# Mutating a minibinder against an Enterococcus YlbF family regulator

Target, the YlbF family regulator (possibly a single domain of it): MIYDEAFFEIEDQIDSLVTVIKASETCRNYQIAKQTMHQDPVAQELMRTFSEKKLDFERIEAYGAYAPDFKEKKRAMRTAKRQLDLNEQVSEYRWSETQLQRLLDELTVAISTCFSPTVKVDAGSPFFQSKSSCGGNCHARG

Starting binder: METAEEQIREQAEELAERLKALFRRFGVTEDSEFPPDFLQEVLYGAVEHGSPDAAEEFVEALRAFGRFRAREEDDE

Computed backbone of the complex, before any changes:
Amino acid sequence: MIYDEAFFEIEDQIDSLVTVIKASETCRNYQIAKQTMHQDPVAQELMRTFSEKKLDFERIEAYGAYAPDFKEKKRAMRTAKRQLDLNEQVSEYRWSETQLQRLLDELTVAISTCFSPTVKVDAGSPFFQSKSSCGGNCHARG
Amino acid sequence: METAEEQIREQAEELAERLKALFRRFGVTEDSEFPPDFLQEVLYGAVEHGSPDAAEEFVEALRAFGRFRAREEDDE
């Protein structure tokens, strides 16, 4: 019971932060570019074509030199990827996604810094593993 | 009234303060490190999918951590 309200407050604070991020120009640019790309018939056809050629190649990739059409399918995949990458809507989507990811990275680093260098939550464990198995609270830490 | 960047900074600072207060209640003082990559994945998922599940997943990880801390305290 003591922690239940604090957990709800953190959940609410995260939702509030997400709301403000969604209102940012960076996030709006990303959402617009994403929607524009997904609604553009040319971009969608290029994405579909690349996905098909990639799948065709992946199906035979394990056979390597023994697949009679290995070179042809690899070339088709590469050609489709080049056409996709040259598309202006795809380029704008990728650039705007990179800007959003940079914004989020800066925010999470800033939060971690404000959180304190003396409080650490280890990534890579389902529990944010805060201490080694041999460590407890050491007297020197407080 | 303020730019979105200013509002984001204010909300992020409030989140950091709430997390610090919660971790102090867990008895965490010095040896734990907050992983920015996990928080970034949660925020990206919430923005991309519009999902309340992302905030719930983060809070459930915090609950599991709090239970782990309680057991670690009993083992000491």
């Amino acid at each position: 019971m003591i922690y239940d309200e604090a957990f709800f407050e953190i959940e609410d604070q995260i939702d509030s932060l997400v709301t403000v991020i969604k209102a940012s120009e960076t996030c709006r640019n990303y959402q617009i570019a994403k929607q524009t790309m997904h609604q553009d018939p040319v971009a969608q056809e290029l994405m579909r074509t690349f996905s098909e050629k990639k799948l065709d190649f992946e199906r035979i990739e394990a056979y390597g030199a023994y697949a009679p059409d290995f070179k042809e399918k690899k070339r088709a995949m590469r050609t489709a990827k080049r056409q996709l990458d040259l598309n202006e809507q795809v380029s704008e989507y990728r650039w705007s996604e990179t800007q959003l990811q940079r914004l989020l990275d800066e925010l999470t680093v800033a939060i971690s810094t404000c959180f304190s260098p003396t409080v650490k939550v280890d990534a890579g464990s389902p529990f944010f593993q805060s201490k080694s198995s041999c460590g407890g609270n050491c007297h020197a830490r407080g | 009234m303020e730019t979105a960047e200013e509002q984001i900074r204010e909300q992020a600072e409030e989140l950091a303060e709430r997390l610090k207060a919660l971790f102090r209640r867990f008895g965490v003082t010095e040896d734990s490190e907050f992983p920015p990559d996990f928080l970034q994945e949660v925020l990206y998922g919430a923005v991309e999918h519009g999902s309340p599940d992302a905030a719930e997943e983060f809070v459930e990880a915090l609950r599991a951590f709090g239970r782990f801390r309680a057991r670690e305290e009993d083992d000491e």

Every complex here is a computed model, and every binding outcome is a prediction drawn from those models, not a measurement.

## Helix 1 and its surroundings

Q: Round 1 mutates the starting binder with I8Y+L15V+E33M+V59N. I8 packs on target V20, I21 and L107, L15 on target Q13 and I14, and V59 on target F7 and E11. What happens?

A: The mutant is predicted to bind far worse, so the starting design remains the parent. The binder shifts, V15 leaves target I14 and N59 leaves target F7. The bulkier Y8 may displace helix 1 while those hydrophobic contacts are given up.

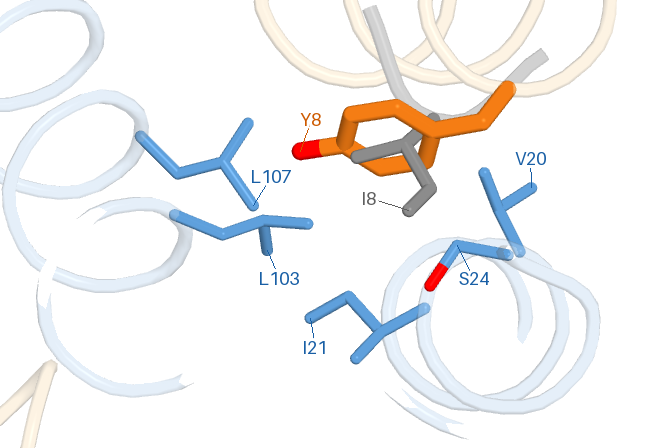
I8Y near target V20, I21 and L107, with the old binder laid onto the new pose, the old side chain gray, the new one orange and target residues blue. Dashes in these pictures mark polar contacts in a single prediction; only those that persist from model to model count as bonds in the text.

Q: Round 2 tries E14K+A16G+F26Y+F68E. E14 lies against target Q13, A16 grazes target I111 and C114, F26 packs on target Y3 and F7, and F68 has no steady contact. How does binding respond?

A: The modelled interaction gets stronger, making this the new parent. The pose shifts, and binder L15 reaches target I111, although Y26 makes less contact. K14 may suit the acidic target surface around Q13, but no single mutation can be credited.

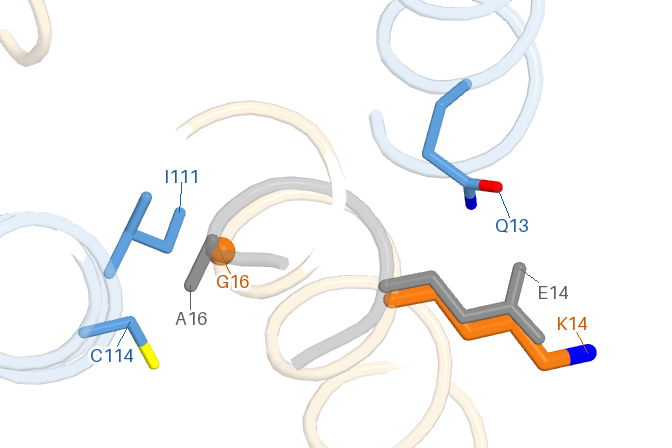
A16G and E14K with target Q13, I111 and C114.

Q: Round 3 brings A4K+L22S+E48D+G50A. L22 packs on target F7 and I10, while E48 hydrogen-bonds to target Y30 and forms a salt bridge with target K34. What follows?

A: The set is predicted to destabilize the complex severely and is dropped. No reliable pose emerges. Serine plausibly leaves a hydrophobic patch uncovered, and the shorter aspartate may not reach its partners.

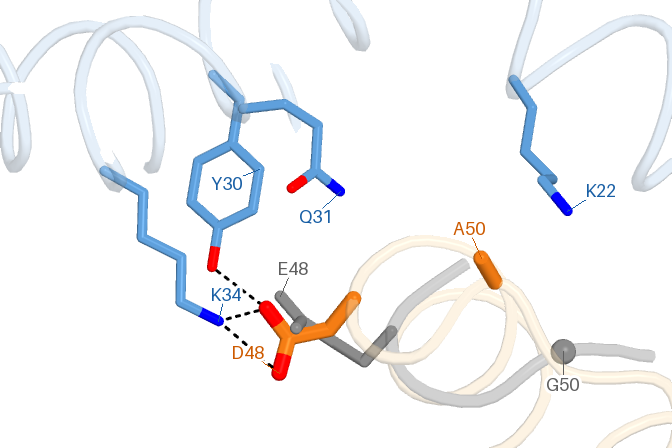
E48D and G50A with target K22, Y30 and K34.

## The loop and helix 2

Q: What about K14E+R25E+E30L+Q40T in round 4? K14 touches target Q13, R25 brushes target A6, loop residue E30 rests on target P117, and Q40 on target T108.

A: Predicted binding falls sharply, and the parent stays. T40 gains a hydrogen bond to target T108, but binder L15 loses target I111. Replacing two positive charges with negative ones may be costly against an acidic target helix.

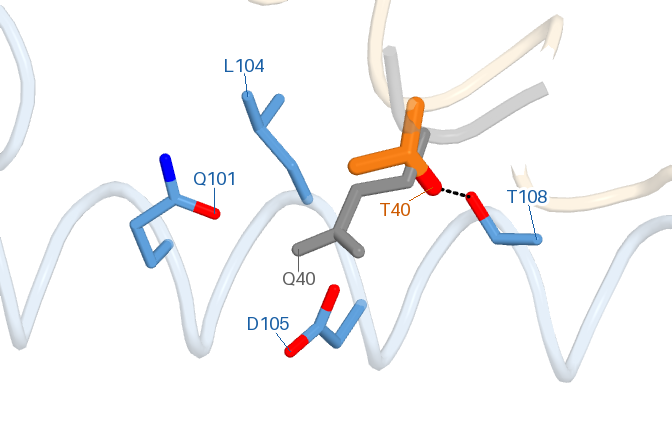
Q40T with target L104, D105 and T108.

Q: Round 5 introduces E17Y+K20Y+L43V+Y44W. K20 packs on target C114 and F115, L43 lightly touches target L104, and Y44 hydrogen-bonds to target E97 while lying on target Q101 and L104. Better or worse?

A: The mutant is predicted to bind worse and is set aside. W44 adds contacts with target Y30 and L100, and V43 with target I21, but Y20 loses target C114 and binder L39 loses target T108. These mixed changes do not identify a cause.

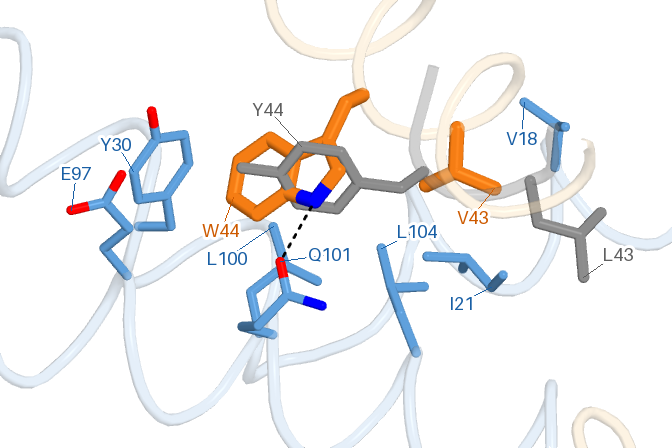
Y44W and L43V with target I21, Y30, L100 and L104.

Q: Round 6 tests R18Y+L39S+R63M. R18 forms a salt bridge with target E9, L39 packs on target T108 and I111, and R63 lies on target F7. How does the complex fare?

A: It is predicted to be much less stable, with no dependable pose, so the parent is kept. Tyrosine cannot replace the salt bridge, and serine is probably too small and polar to cover target I111.

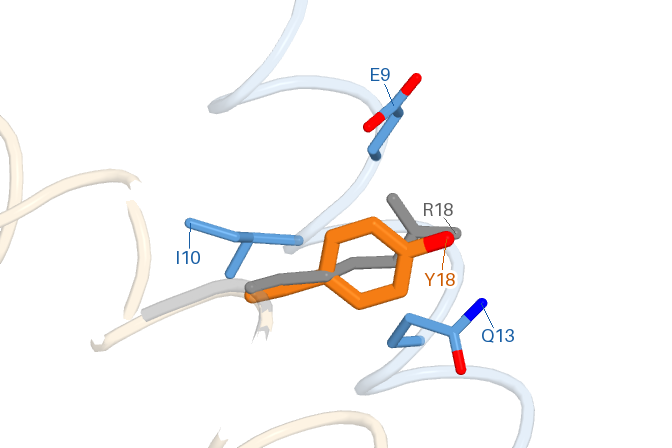
R18Y with target E9, I10 and Q13.

Q: In round 7 the mutations are Q11E+P36K+L39I+Q40F. Q11 hydrogen-bonds to target Q13, P36 skims target T108, and L39 and Q40 both pack on that threonine. What is the effect?

A: Predicted binding is about the same, and the parent stands. E11 adds a hydrogen bond to target S16, K36 reaches target V121, I39 reaches target F115, and F40 lies along target Q101, L104 and D105. Extra contacts need not improve a prediction.

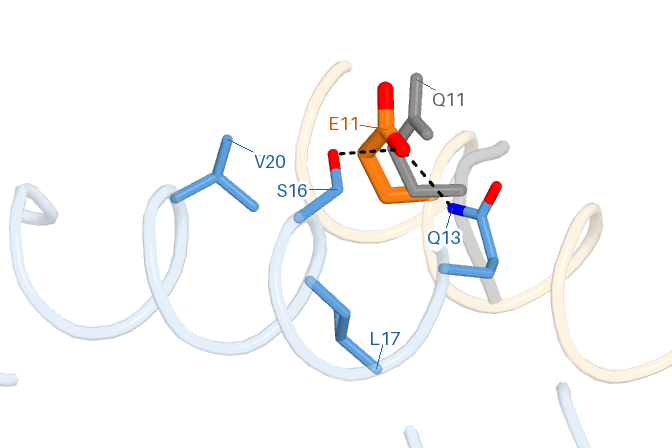
Q11E with target Q13, S16, L17 and V20.

Q: Round 8 makes F23L+E30K+Y44F. F23 packs on target F115, E30 on target P117, and Y44 hydrogen-bonds to target E97. What does this do?

A: The trio is predicted to diminish binding and is not kept. L23 still meets target F115, but K30 leaves target P117. F44 packs on target L100 and L104 with no hydrogen bond, suggesting that this site favors a ring with a polar group.

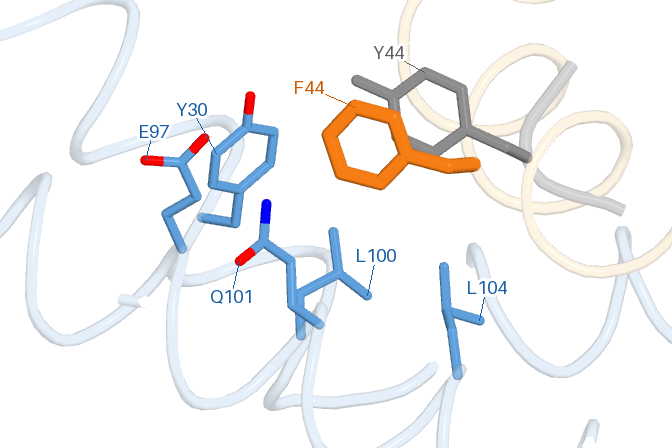
Y44F with target E97, L100 and L104.

## The faces of the three helices

Q: Round 9 exchanges hydrophobic residues with I8L+L19M+L43V+A55L. I8 sits on target V20, I21 and L107, L19 on target I10 and F115, and A55 on target E11 and I14. What results?

A: The modelled interaction gets far weaker and no convincing pose remains, so the parent is retained. Side-chain shape probably matters here as well as hydrophobicity, though the four mutations cannot be separated.

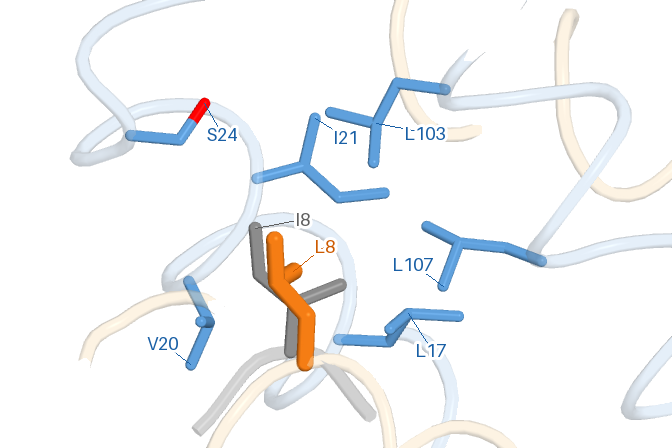
I8L with target V20, I21 and L107.

Q: Round 10 alters charges through E30L+E48K+E56D+R63E. E48 pairs with target K34, E56 sits near the like-charged target E11, and R63 packs on target F7. Does the prediction move?

A: Binding is predicted to be essentially unchanged, and the parent stays. K48 forms a salt bridge with target E97 instead, and E63 still packs on target F7. With opposite charges nearby, position 48 can apparently pair either way.

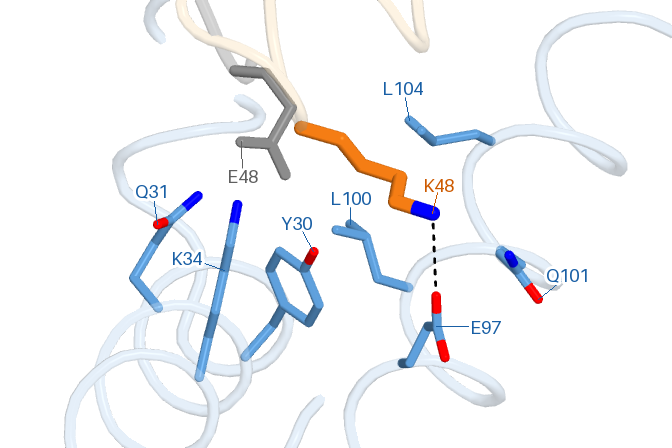
E48K with target Y30, K34 and E97.

Q: Round 11 combines Q11E+V42L+Y44W+S51V. Q11 hydrogen-bonds to target Q13, Y44 to target E97 and S51 to target D15, while V42 has no steady contact. How does this compare?

A: The combination is predicted to boost binding and becomes the parent. L42 reaches target I14, V51 packs on target D15 and V18, and W44 covers target Y30 and L100 while hydrogen-bonding to target Q101. Broader hydrophobic packing may explain the gain. Q11E and Y44W appeared earlier in sets that brought no improvement, so context seems to matter.

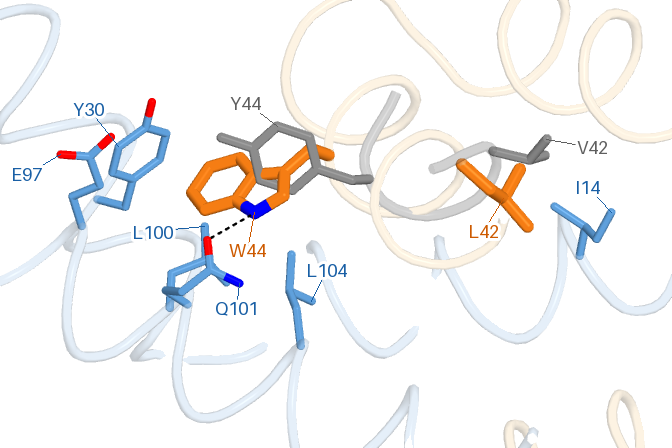
Y44W and V42L with target I14, Y30, L100 and Q101.

Q: Round 12 applies R24F+F34Y+Q40L+R63W. F34 packs on target F115, Q40 hydrogen-bonds to target Q101, D105 and T108, and R63 touches target F7. What is expected?

A: The mutant is predicted to bind much worse and is discarded. Y34 loses target F115, and L40 only packs on target L104. Since Q40F was tolerated without hydrogen bonds, the lost aromatic contact may matter more.

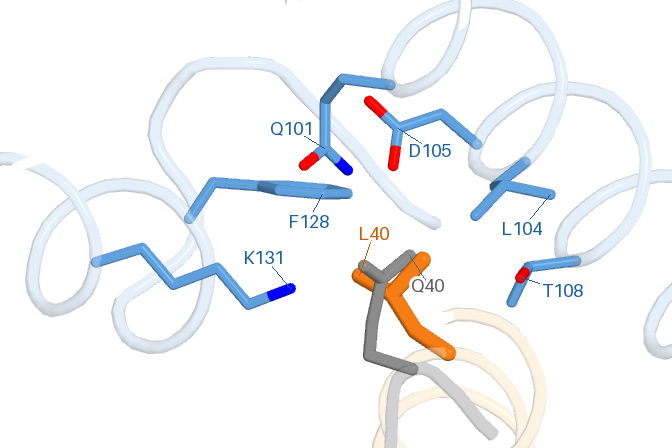
Q40L with target Q101, L104, D105 and T108.

Q: Round 13 redistributes bulk with L43A+V47L+A55L. L43 packs on target L104, V47 on target C27, and A55 on target I14. How does it fare?

A: These mutations are predicted to destabilize the complex, so the parent holds. Both new leucines touch more of the target, but the pose shifts, and binder L19 loses target F115 while binder A46 loses target V18. The added bulk may lever other contacts apart.

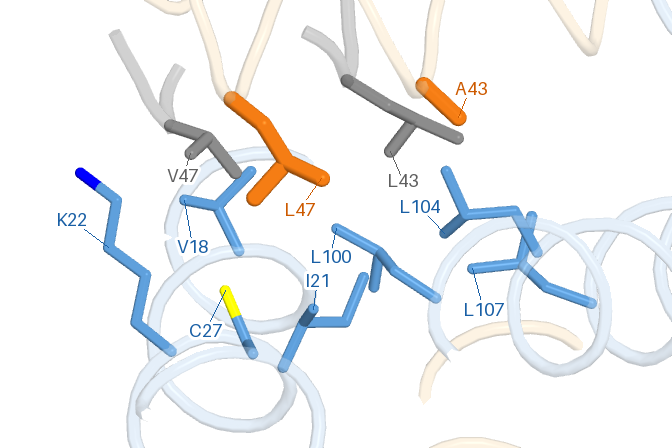
V47L and L43A with target I21, K22, C27 and L104.

## Around target F115 and along the groove

Q: Round 14 tries E13L+F23A+F34D+L39I. E13 touches target C114, F23 and F34 both pack on target F115, and L39 covers target T108 and I111. What happens?

A: The modelled interaction weakens greatly, and the parent is unchanged. I39 reaches target F115, but A23 hardly touches it and D34 not at all. Removing both rings around this hydrophobic residue is the likely cost.

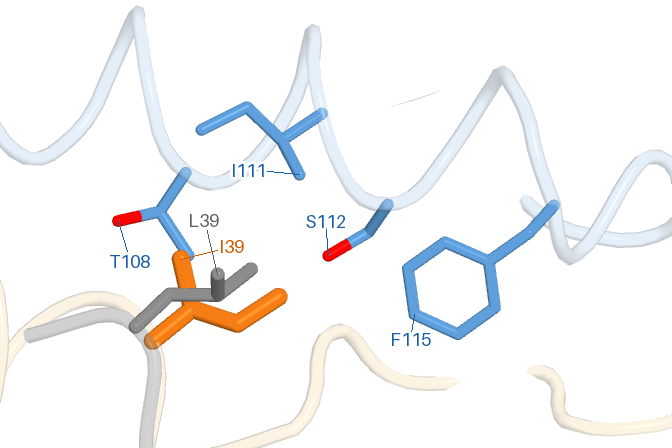
L39I with target T108, I111 and F115.

Q: What of L15I+L43Q+E56Q in round 15? L15 packs on target Q13 and I14, L43 on target L104, and E56 has no lasting contact.

A: The set is predicted to diminish binding drastically, yields no trustworthy pose, and is dropped. Glutamine probably suits a hydrophobic site poorly. Isoleucine at 15, like the earlier valine, branches close to the backbone and may fit badly.

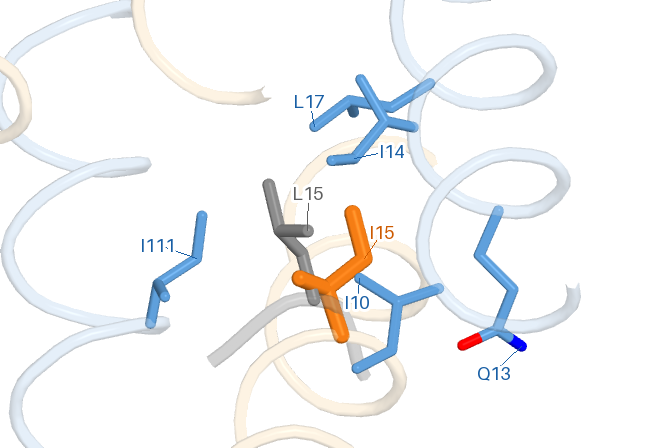
L15I with target Q13, I14 and L17.

Q: Round 16 makes E11L+R24Y+R25K+W44R. Binder E11 hydrogen-bonds to target Q13, and W44 packs on target Y30, L100, Q101 and L104. What is the outcome?

A: The complex is predicted to be far less stable, so the parent remains. R44 forms a salt bridge with target E97, and K25 with target D4. These apparently cannot offset the loss of the tryptophan's packing and the hydrogen bonds at position 11.

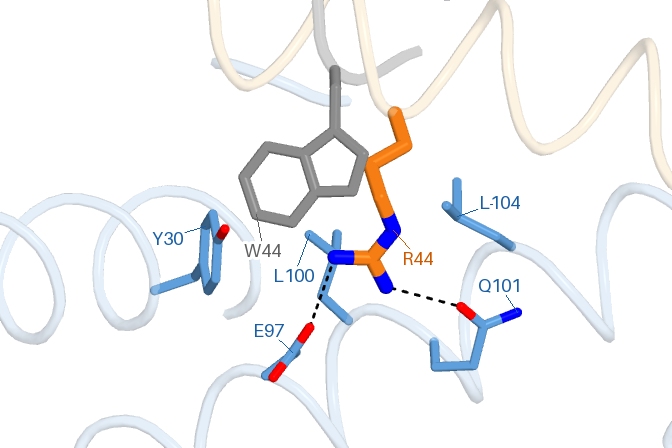
W44R with target Y30, E97, L100 and Q101.

Q: Round 17 tests R25A+L39I+A55R. R25 grazes target I2 and Y3, L39 packs on target T108 and I111, and A55 on target I14. How does binding respond?

A: This design is predicted to bind better and takes over as parent. A25 packs on target Y3 with a backbone hydrogen bond, I39 adds target F115, and R55 forms a salt bridge with target D15. Arginine may succeed where leucine did not because it complements the acids flanking target I14, though its effect is not isolated.

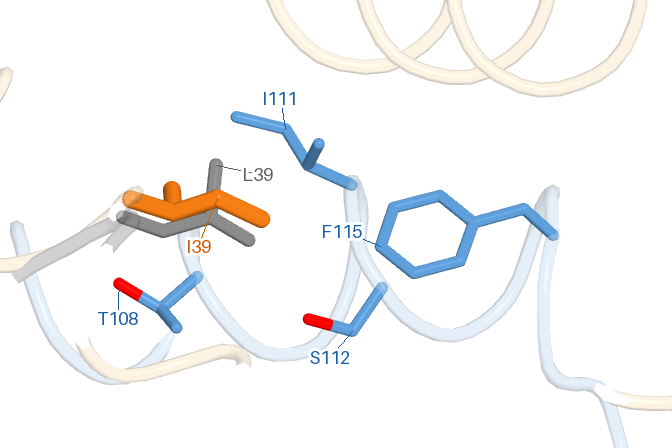
L39I with target T108, I111 and F115, the old binder laid onto the new pose.

Q: Round 18 brings E2M+R18K+Q40F. E2 has no steady contact, R18 pairs with target E9, and Q40 hydrogen-bonds to target D105. What changes?

A: Predicted binding stays about level, and the parent is kept. K18 preserves the salt bridge, while F40 trades a hydrogen bond for packing on target Q101, L104 and D105, perhaps an even exchange.

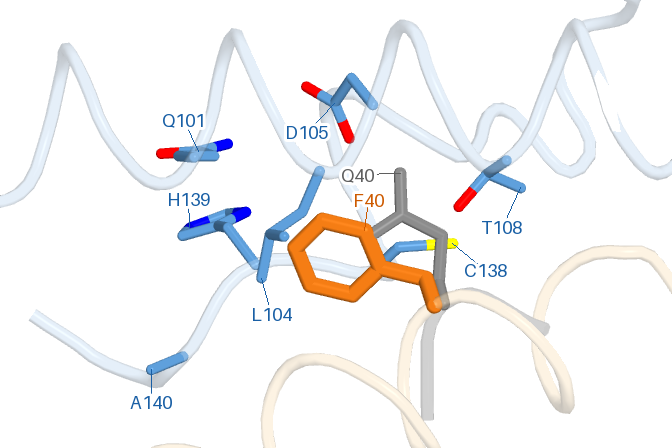
Q40F with target Q101, L104 and D105.

## The whole interface

The best design comes from round 17. It carries Q11E+E14K+A16G+R25A+F26Y+L39I+V42L+Y44W+S51V+A55R+F68E, has a confidently modelled interface, and is predicted to bind far better than the start.

Final binder: METAEEQIREEAEKLGERLKALFRAYGVTEDSEFPPDFIQELLWGAVEHGVPDAREEFVEALRAFGRERAREEDDE

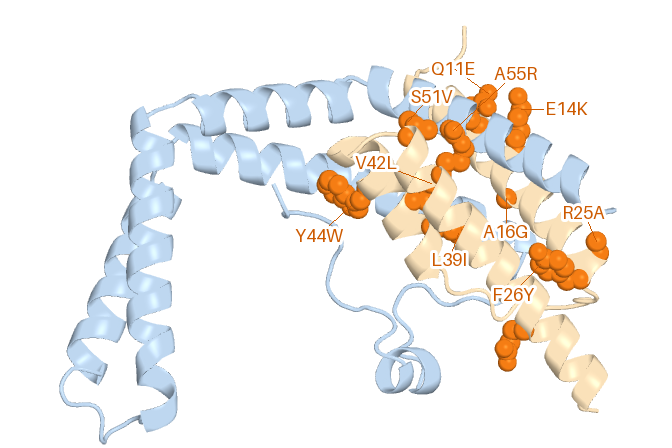
The final complex, with the target pale blue, the binder pale orange and side chains that differ from the start as orange spheres.

Because mutations come in groups, preferences at single positions are inferences. The predictions favor a well-fitted hydrophobic core: binder I8 on target V20 and L107, L15 and L42 on target I14, L19 and L22 on target I10, and L43 on target L104. Around target F115 they favor phenylalanine at binder positions 23 and 34, with isoleucine or leucine at 39. Binder position 44 appears to need an aromatic ring that can also hydrogen-bond.

At the edges, the models favor positive residues at binder positions 18 and 55, facing target E9 and D15, and a hydrogen-bonding side chain at 11, facing target Q13. Binder position 48 accepts glutamate or lysine, and 40 accepts glutamine or phenylalanine.

The predictions argue against making the core smaller or more polar, reshaping binder I8 or L15, stripping the rings from around target F115, and trading aromatic packing for a salt bridge.